Client: The target is a GIY-YIG nuclease family protein from Kallipyga: MLNEKKTYTTYILKCSDGTYYTGYARSLEDRIRLHQEGRGAKYTRSRRPVRLAASWPFSSRSTAMKLEAAIKKCSHKEKEVLVQKKPSPKQMEEDFLKNNKSCS

The starting nanobody is: QVQLVESGGGLVQPGGSLRLSCAASRSVSGFFLVGWYRQAPGKERESVASHIFYDIITYADSVKGRFTISRDNAKNTVYLQMNSLKPEDTAVYYCTTLERGGDDLSWGQGTQVTVSS

The two are predicted to dock like this:
């Protein structure tokens, strides 16, 4: 393919203590590698190993950042529901974000 | 905190239908999740159907096309229409909610569904 679309991915990691970490990245694979190396975030550094629990790719950086912020406000149980049910990126944008239903 | 009461379970032959109801003590339209779980003897509780936010509905693969979740917000009631029932659908069915910002699922007491010839 000659044309690359920019992608911004909101993600949830499951940490070694059973808690969740939410972030966004342009290269999910690279970001996860940084987390595993202890160079991704302060929260995950002491909670390694981590694993990808859910991800949502978008073409808009703004959408990915808004979803990250909304998920960060979710309770542990709400994040667990998102990880288990894995709504599509469109469902997260159109229903979760558009209805202004933040977690908390 | 929210109270949930299931009804509509019973004994039914394979291929039959049942409609489960769950009356909630509060509005179900604002919950993070409203749904149905089931537990067969000796097995872990599993999700059957869920209504997440306003318009997101998910089903377990084993029930897709046969079960339909719905709700009546005016009556604070959630329904599970179960068609083409199979013996493997035999379980206690639980109504479940997660309030926004909540840390725990709320569960009803359950209603038994038995599919047997």

Consultant: Every structure and binding outcome here is computed, not measured.

Client: Numbering each chain sequentially, what do the binder swaps F53→Y and D55→N in CDR2 do?

Consultant: Predicted binding is improved, and this variant becomes the template. N55 keeps a backbone hydrogen bond to target D95 while removing a negative charge beside it. Y53 still rests on target F96 and adds D95. Relief of repulsion is a likely reason, though neither swap is isolated.

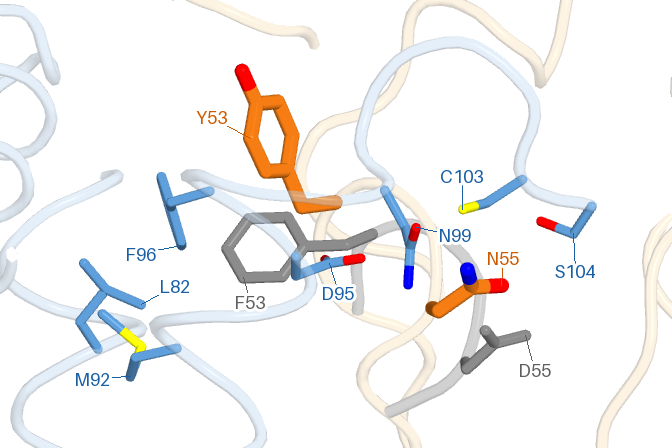
F53→Y and D55→N, old side chains gray and new orange, with target residues including D95 and F96 in blue. Throughout, dashed lines are the polar contacts of just the one model drawn; the text counts only contacts that most of the models share.

Client: What about I52→Y and Y54→R, with G102→T in CDR3?

Consultant: Predicted affinity is much lower. Y52 adds target P87, and R54 and T102 keep their backbone bonds, but binder F32 loses target F96 and binder I57 loses target Q91. Added bulk may shift the fit.

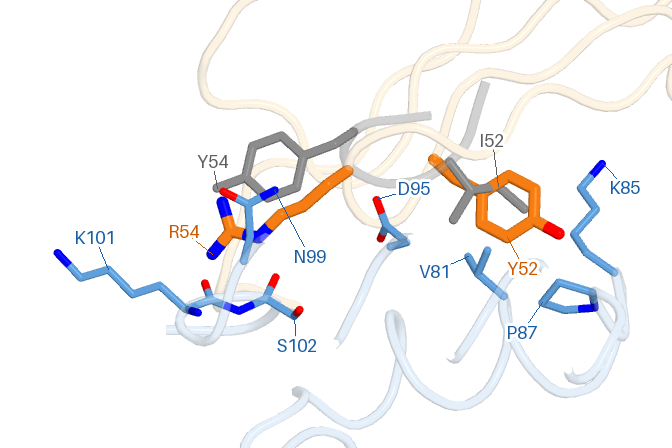
Y54→R and I52→Y with target V81, K85, P87 and D95.

Client: And Y53→L with Y54→E?

Consultant: Predicted binding is about unchanged, so the template stays. Leucine covers target D95 and F96 as tyrosine does. E54 gains a salt bridge to target K101 but loses its backbone bond to D95, perhaps an even trade.

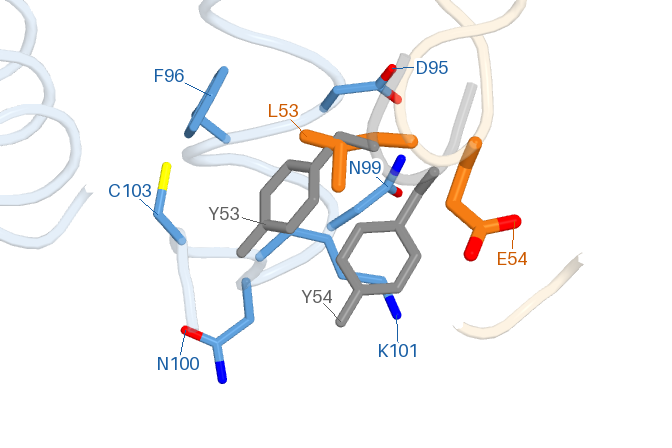
Y54→E and Y53→L with target D95, F96 and K101.

Client: How about L33→V in CDR1, with G102→K and D104→N?

Consultant: This is expected to be a weaker binder. V33 still meets target V81, K102 still bonds to target S75, and binder position 104 has no steady contact either way. Two CDR2 contacts with target D95 disappear while another forms, leaving the cause unclear.

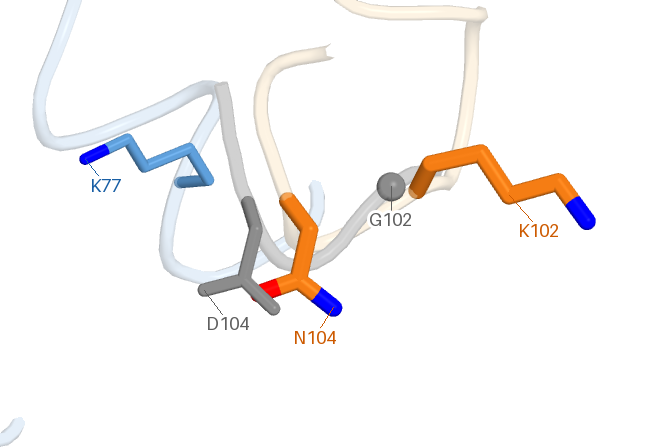
G102→K and D104→N with target K77.

Client: What does I56→Y do in CDR2?

Consultant: It is predicted to destabilize the complex greatly. Isoleucine nestles against target P87, Q91 and D95. Tyrosine bonds to the backbone of target K85 but leaves D95, and three hydrogen bonds elsewhere disappear, including framework Y37 to target K85. The ring is probably too large.

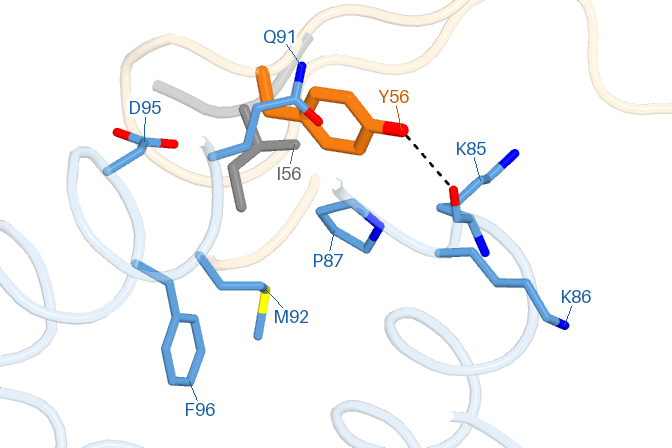
I56→Y with target K85, P87, Q91 and D95.

Client: And D103→E in CDR3?

Consultant: Predicted affinity is higher, and E103 joins the template. Aspartate only grazes target K77, whereas glutamate hydrogen-bonds to the backbone of target H76 and K77. Its extra methylene probably makes those amides easier to reach.

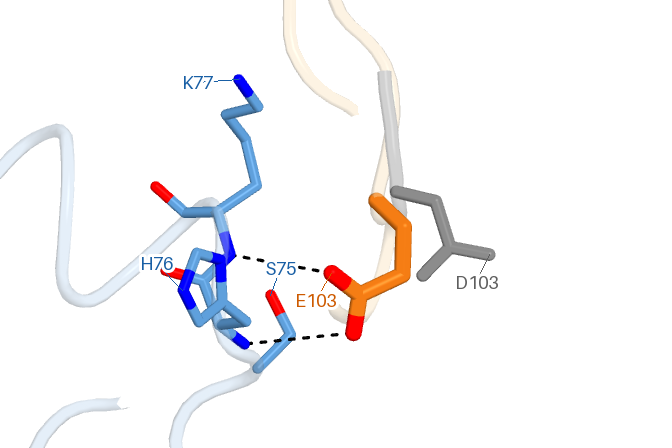
D103→E with target S75, H76 and K77.

Client: What happens with I57→V?

Consultant: Predicted binding is essentially unchanged, and the template keeps isoleucine. Both residues bond to target Q91 through their backbone, which may be why the side chain matters little.

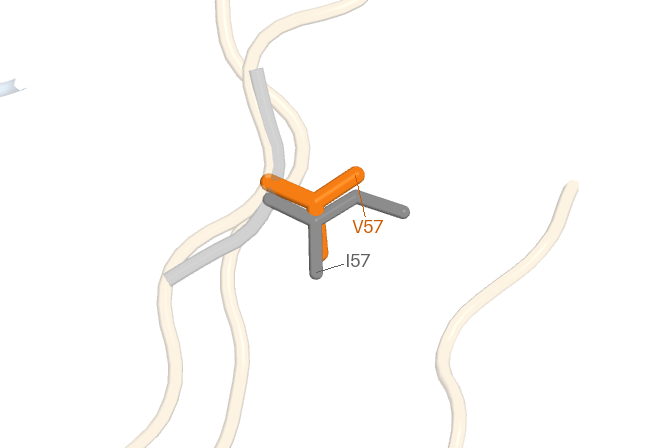
I57→V, with no target residue close enough to draw.

Client: And I56→V?

Consultant: Predicted binding is reduced. Valine still touches target P87, Q91 and D95, and hydrogen bonds to D95 are added, but the binder loses contacts elsewhere with target K85 and Q91. The smaller side chain may seat CDR2 differently.

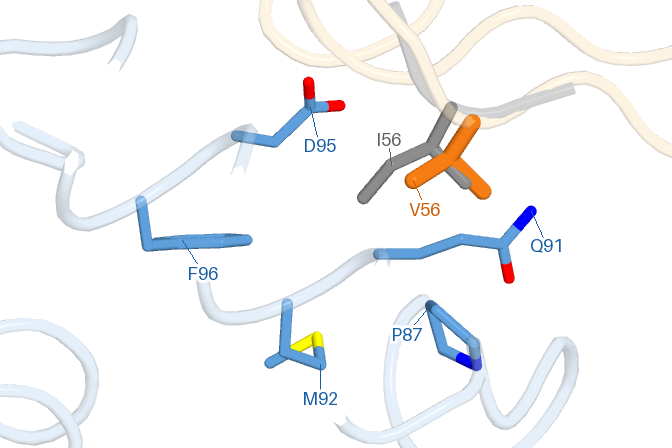
I56→V with target P87, Q91 and D95.

Client: What of F32→I in CDR1 with E99→D in CDR3?

Consultant: A much weaker binder is expected. F32 spans target E78, V81, L82 and F96, while isoleucine keeps only E78. Binder position 99 loses a marginal contact, and binder E103 loses both hydrogen bonds. The missing aromatic ring is the likelier cause, though the swaps are not separated.

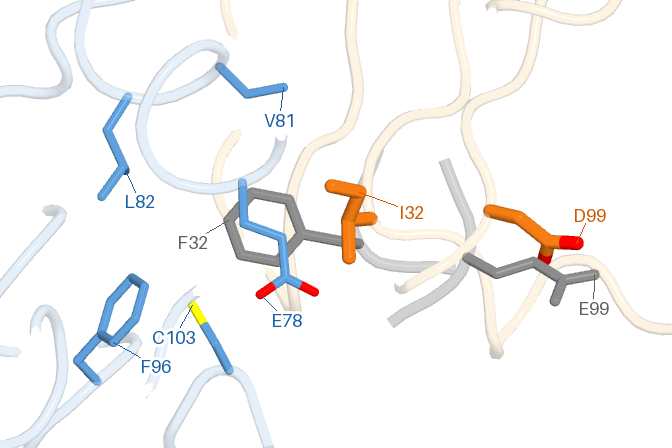
F32→I and E99→D with target E78, V81, L82 and F96.

Client: How do Y53→F and Y54→R fare?

Consultant: Predicted affinity is similar, so neither is kept. F53 retains packing on target D95 and F96 but loses a bond to target S102. R54 keeps the backbone bond to D95 without tyrosine's packing on target N99 and K101. Those outer contacts appear dispensable.

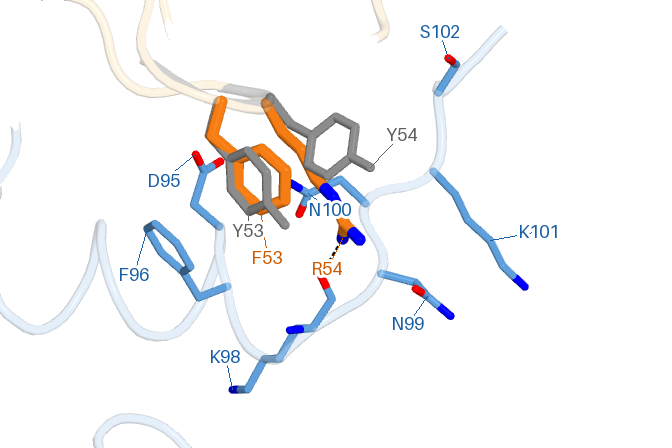
Y54→R and Y53→F with target D95, F96, K101 and S102.

Client: And S50→Q in CDR2 with E103→L?

Consultant: Predicted binding is sharply reduced. Glutamine loses serine's hydrogen bond to target K85, and binder Y37 lets go of that lysine too. Leucine's side chain cannot bond to the backbone of target H76 and K77. Either polar loss could be responsible.

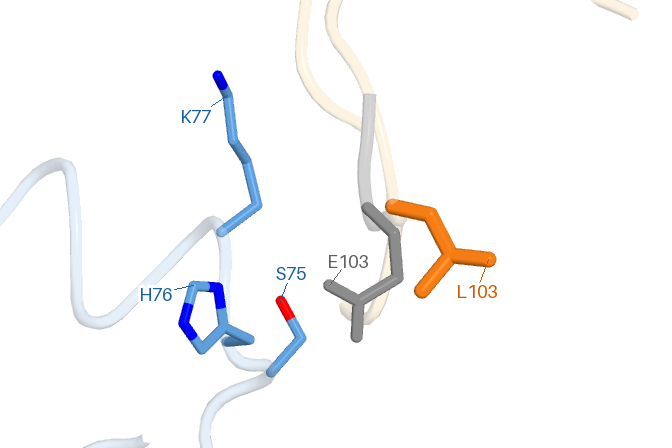
E103→L with target S75, H76 and K77.

Client: What about Y53→R, Y54→R and E103→N?

Consultant: Together they are predicted to stabilize the complex, and all three enter the template. R53 keeps the packing on target D95 and F96 and adds a salt bridge to D95, while R54 adds a bond to its backbone. N103 holds only target K77, and binder I56 gains target M92 and F96. Positive charge beside the aspartate plausibly helps, but no swap is isolated.

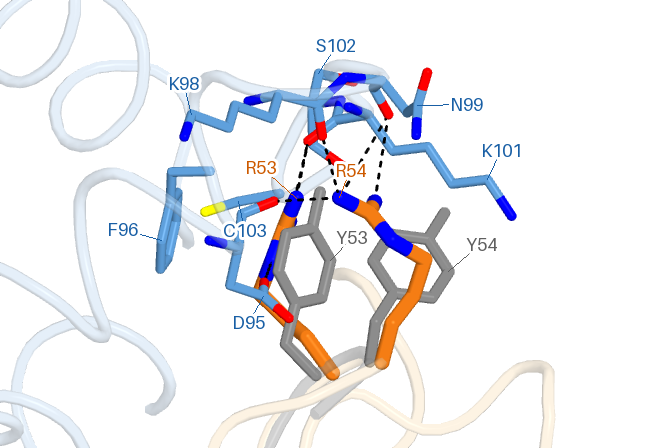
Y53→R and Y54→R with target D95 and F96.

Client: And S50→W, I52→F and G102→S?

Consultant: Predicted affinity is far lower. In the template these positions meet target K85, V81 and S75, but the variant cannot be placed reliably. Crowding by two new rings around K85 is only a guess.

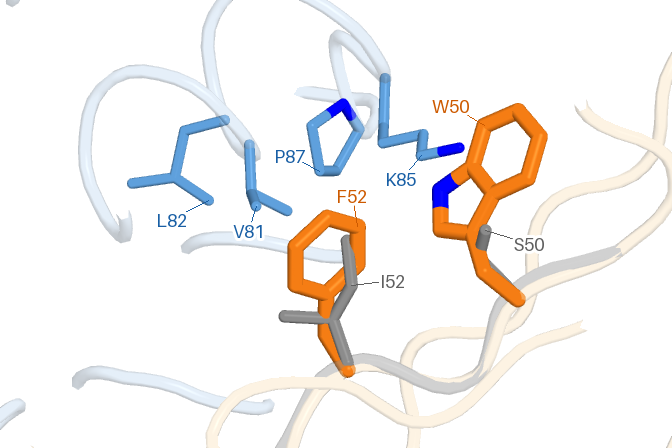
I52→F and S50→W laid onto the template's pose, with target V81 and K85.

Client: What do R54→E, N55→R and, in CDR3, L105→E do?

Consultant: They leave predicted binding about unchanged, and the template stands. E105 turns a glancing contact with target K77 into a salt bridge, and R55 adds a bond to the backbone of target E94. E54 loses one bond to target D95. Gains and losses may cancel.

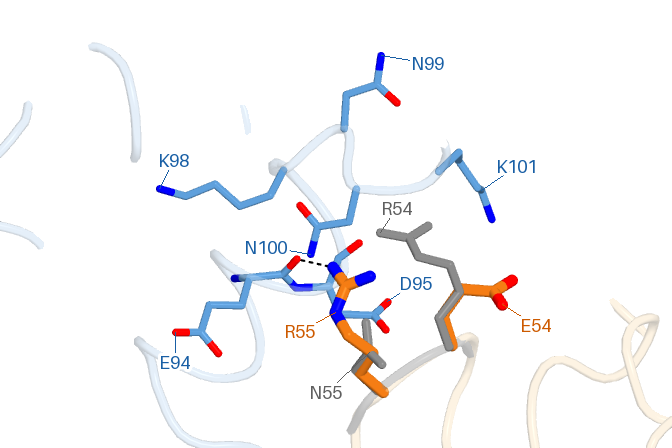
R54→E and N55→R with target E94, D95 and N100.

Client: And N103→E alone?

Consultant: Predicted affinity is about the same, so asparagine stays. Both bond to the backbone of target K77, and glutamate's additional bond to target H76 seems to add little.

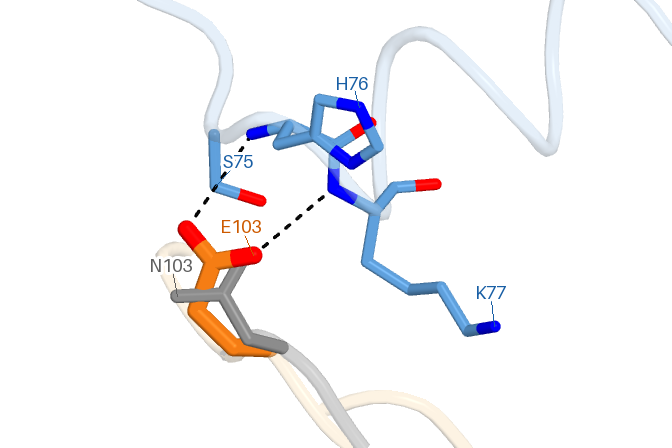
N103→E with target S75, H76 and K77.

Client: How about L33→D, I56→T and, in CDR3, L98→H?

Consultant: This variant is expected to be a far weaker binder, and its docking is uncertain. In the template, L33 lies against target V81, L98 against target K77 and E78, and I56 among target P87, M92, F96 and their neighbours. Making all three more polar probably undermines that packing.

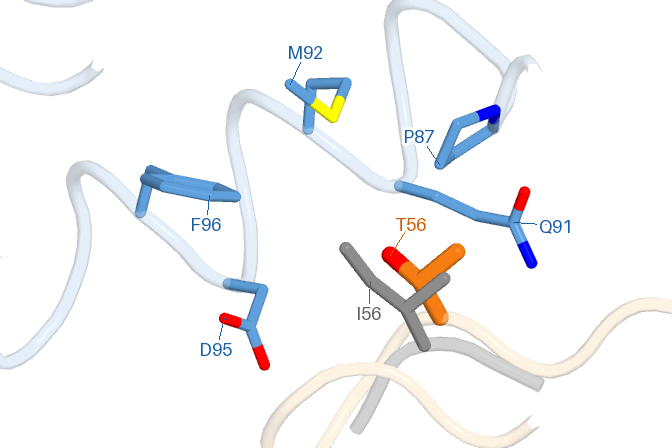
I56→T laid onto the template's pose, with target P87, M92 and F96.

Client: And I56→P?

Consultant: Predicted binding is greatly reduced, with no dependable arrangement of the complex. Proline lacks a backbone NH and constrains the chain, so it may both spoil isoleucine's packing and distort the stretch that bonds to target Q91 and D95.

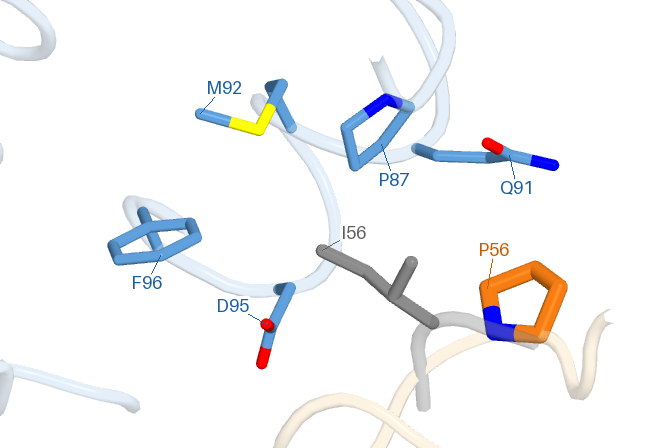
I56→P with target P87, Q91, M92, D95 and F96.

Client: What about F32→Y, G101→P and G102→A?

Consultant: They are predicted to destabilize the complex severely. In the template, F32 covers the patch around target V81, and the glycine backbones bond to target E78 and S75. The variant docks differently, with the new residues against target E29, I32, R33, Q36 and E37. A stiffer CDR3 or the added hydroxyl may disfavor the original site.

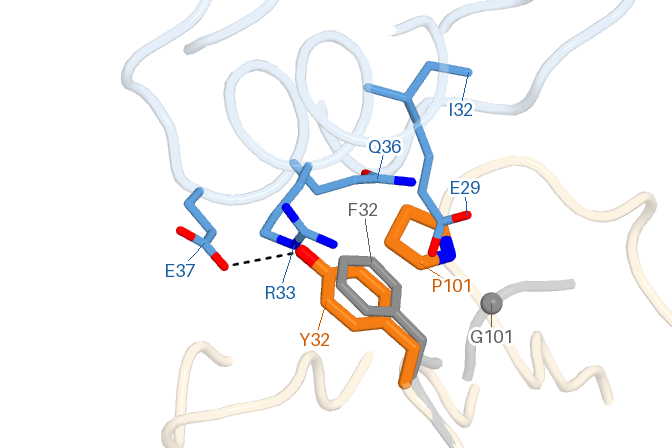
F32→Y and G101→P, with the old binder laid onto the new pose beside target E29, R33 and E37.

Client: Which design comes out best?

Consultant: The template carrying F53→R, Y54→R, D55→N and D103→N. Its predicted affinity is much higher than the starting design's, and its interface is modelled with confidence.

Its sequence is: QVQLVESGGGLVQPGGSLRLSCAASRSVSGFFLVGWYRQAPGKERESVASHIRRNIITYADSVKGRFTISRDNAKNTVYLQMNSLKPEDTAVYYCTTLERGGNDLSWGQGTQVTVSS

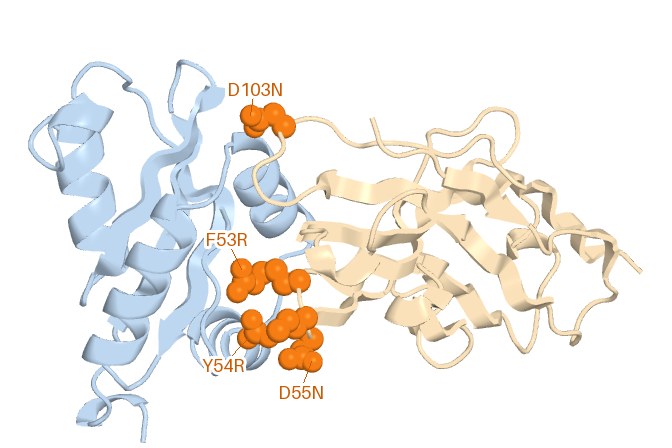
The final complex, target pale blue and binder pale orange, with side chains that differ from the start as orange spheres.

Client: What does this target want from a binder?

Consultant: The predictions favor a hydrophobic core with polar contacts around it. Binder F32 covers target V81, L82 and F96, supported by binder L33, I52 and L98. Position 56 has the clearest evidence: isoleucine is preferred over tyrosine, valine and proline in single swaps.

Near target D95, they favor arginine at binder position 53 and no negative charge at 55, while 54 tolerates either charge. Target K85 takes hydrogen bonds from the hydroxyls of binder Y37, S47 and S50. In CDR3, asparagine or glutamate at 103 suits the backbone of target K77.

The predictions argue against polar residues in the core, extra bulk at binder positions 50 and 52, and replacing binder G101 or G102, although those warnings all come from variants with several swaps at once.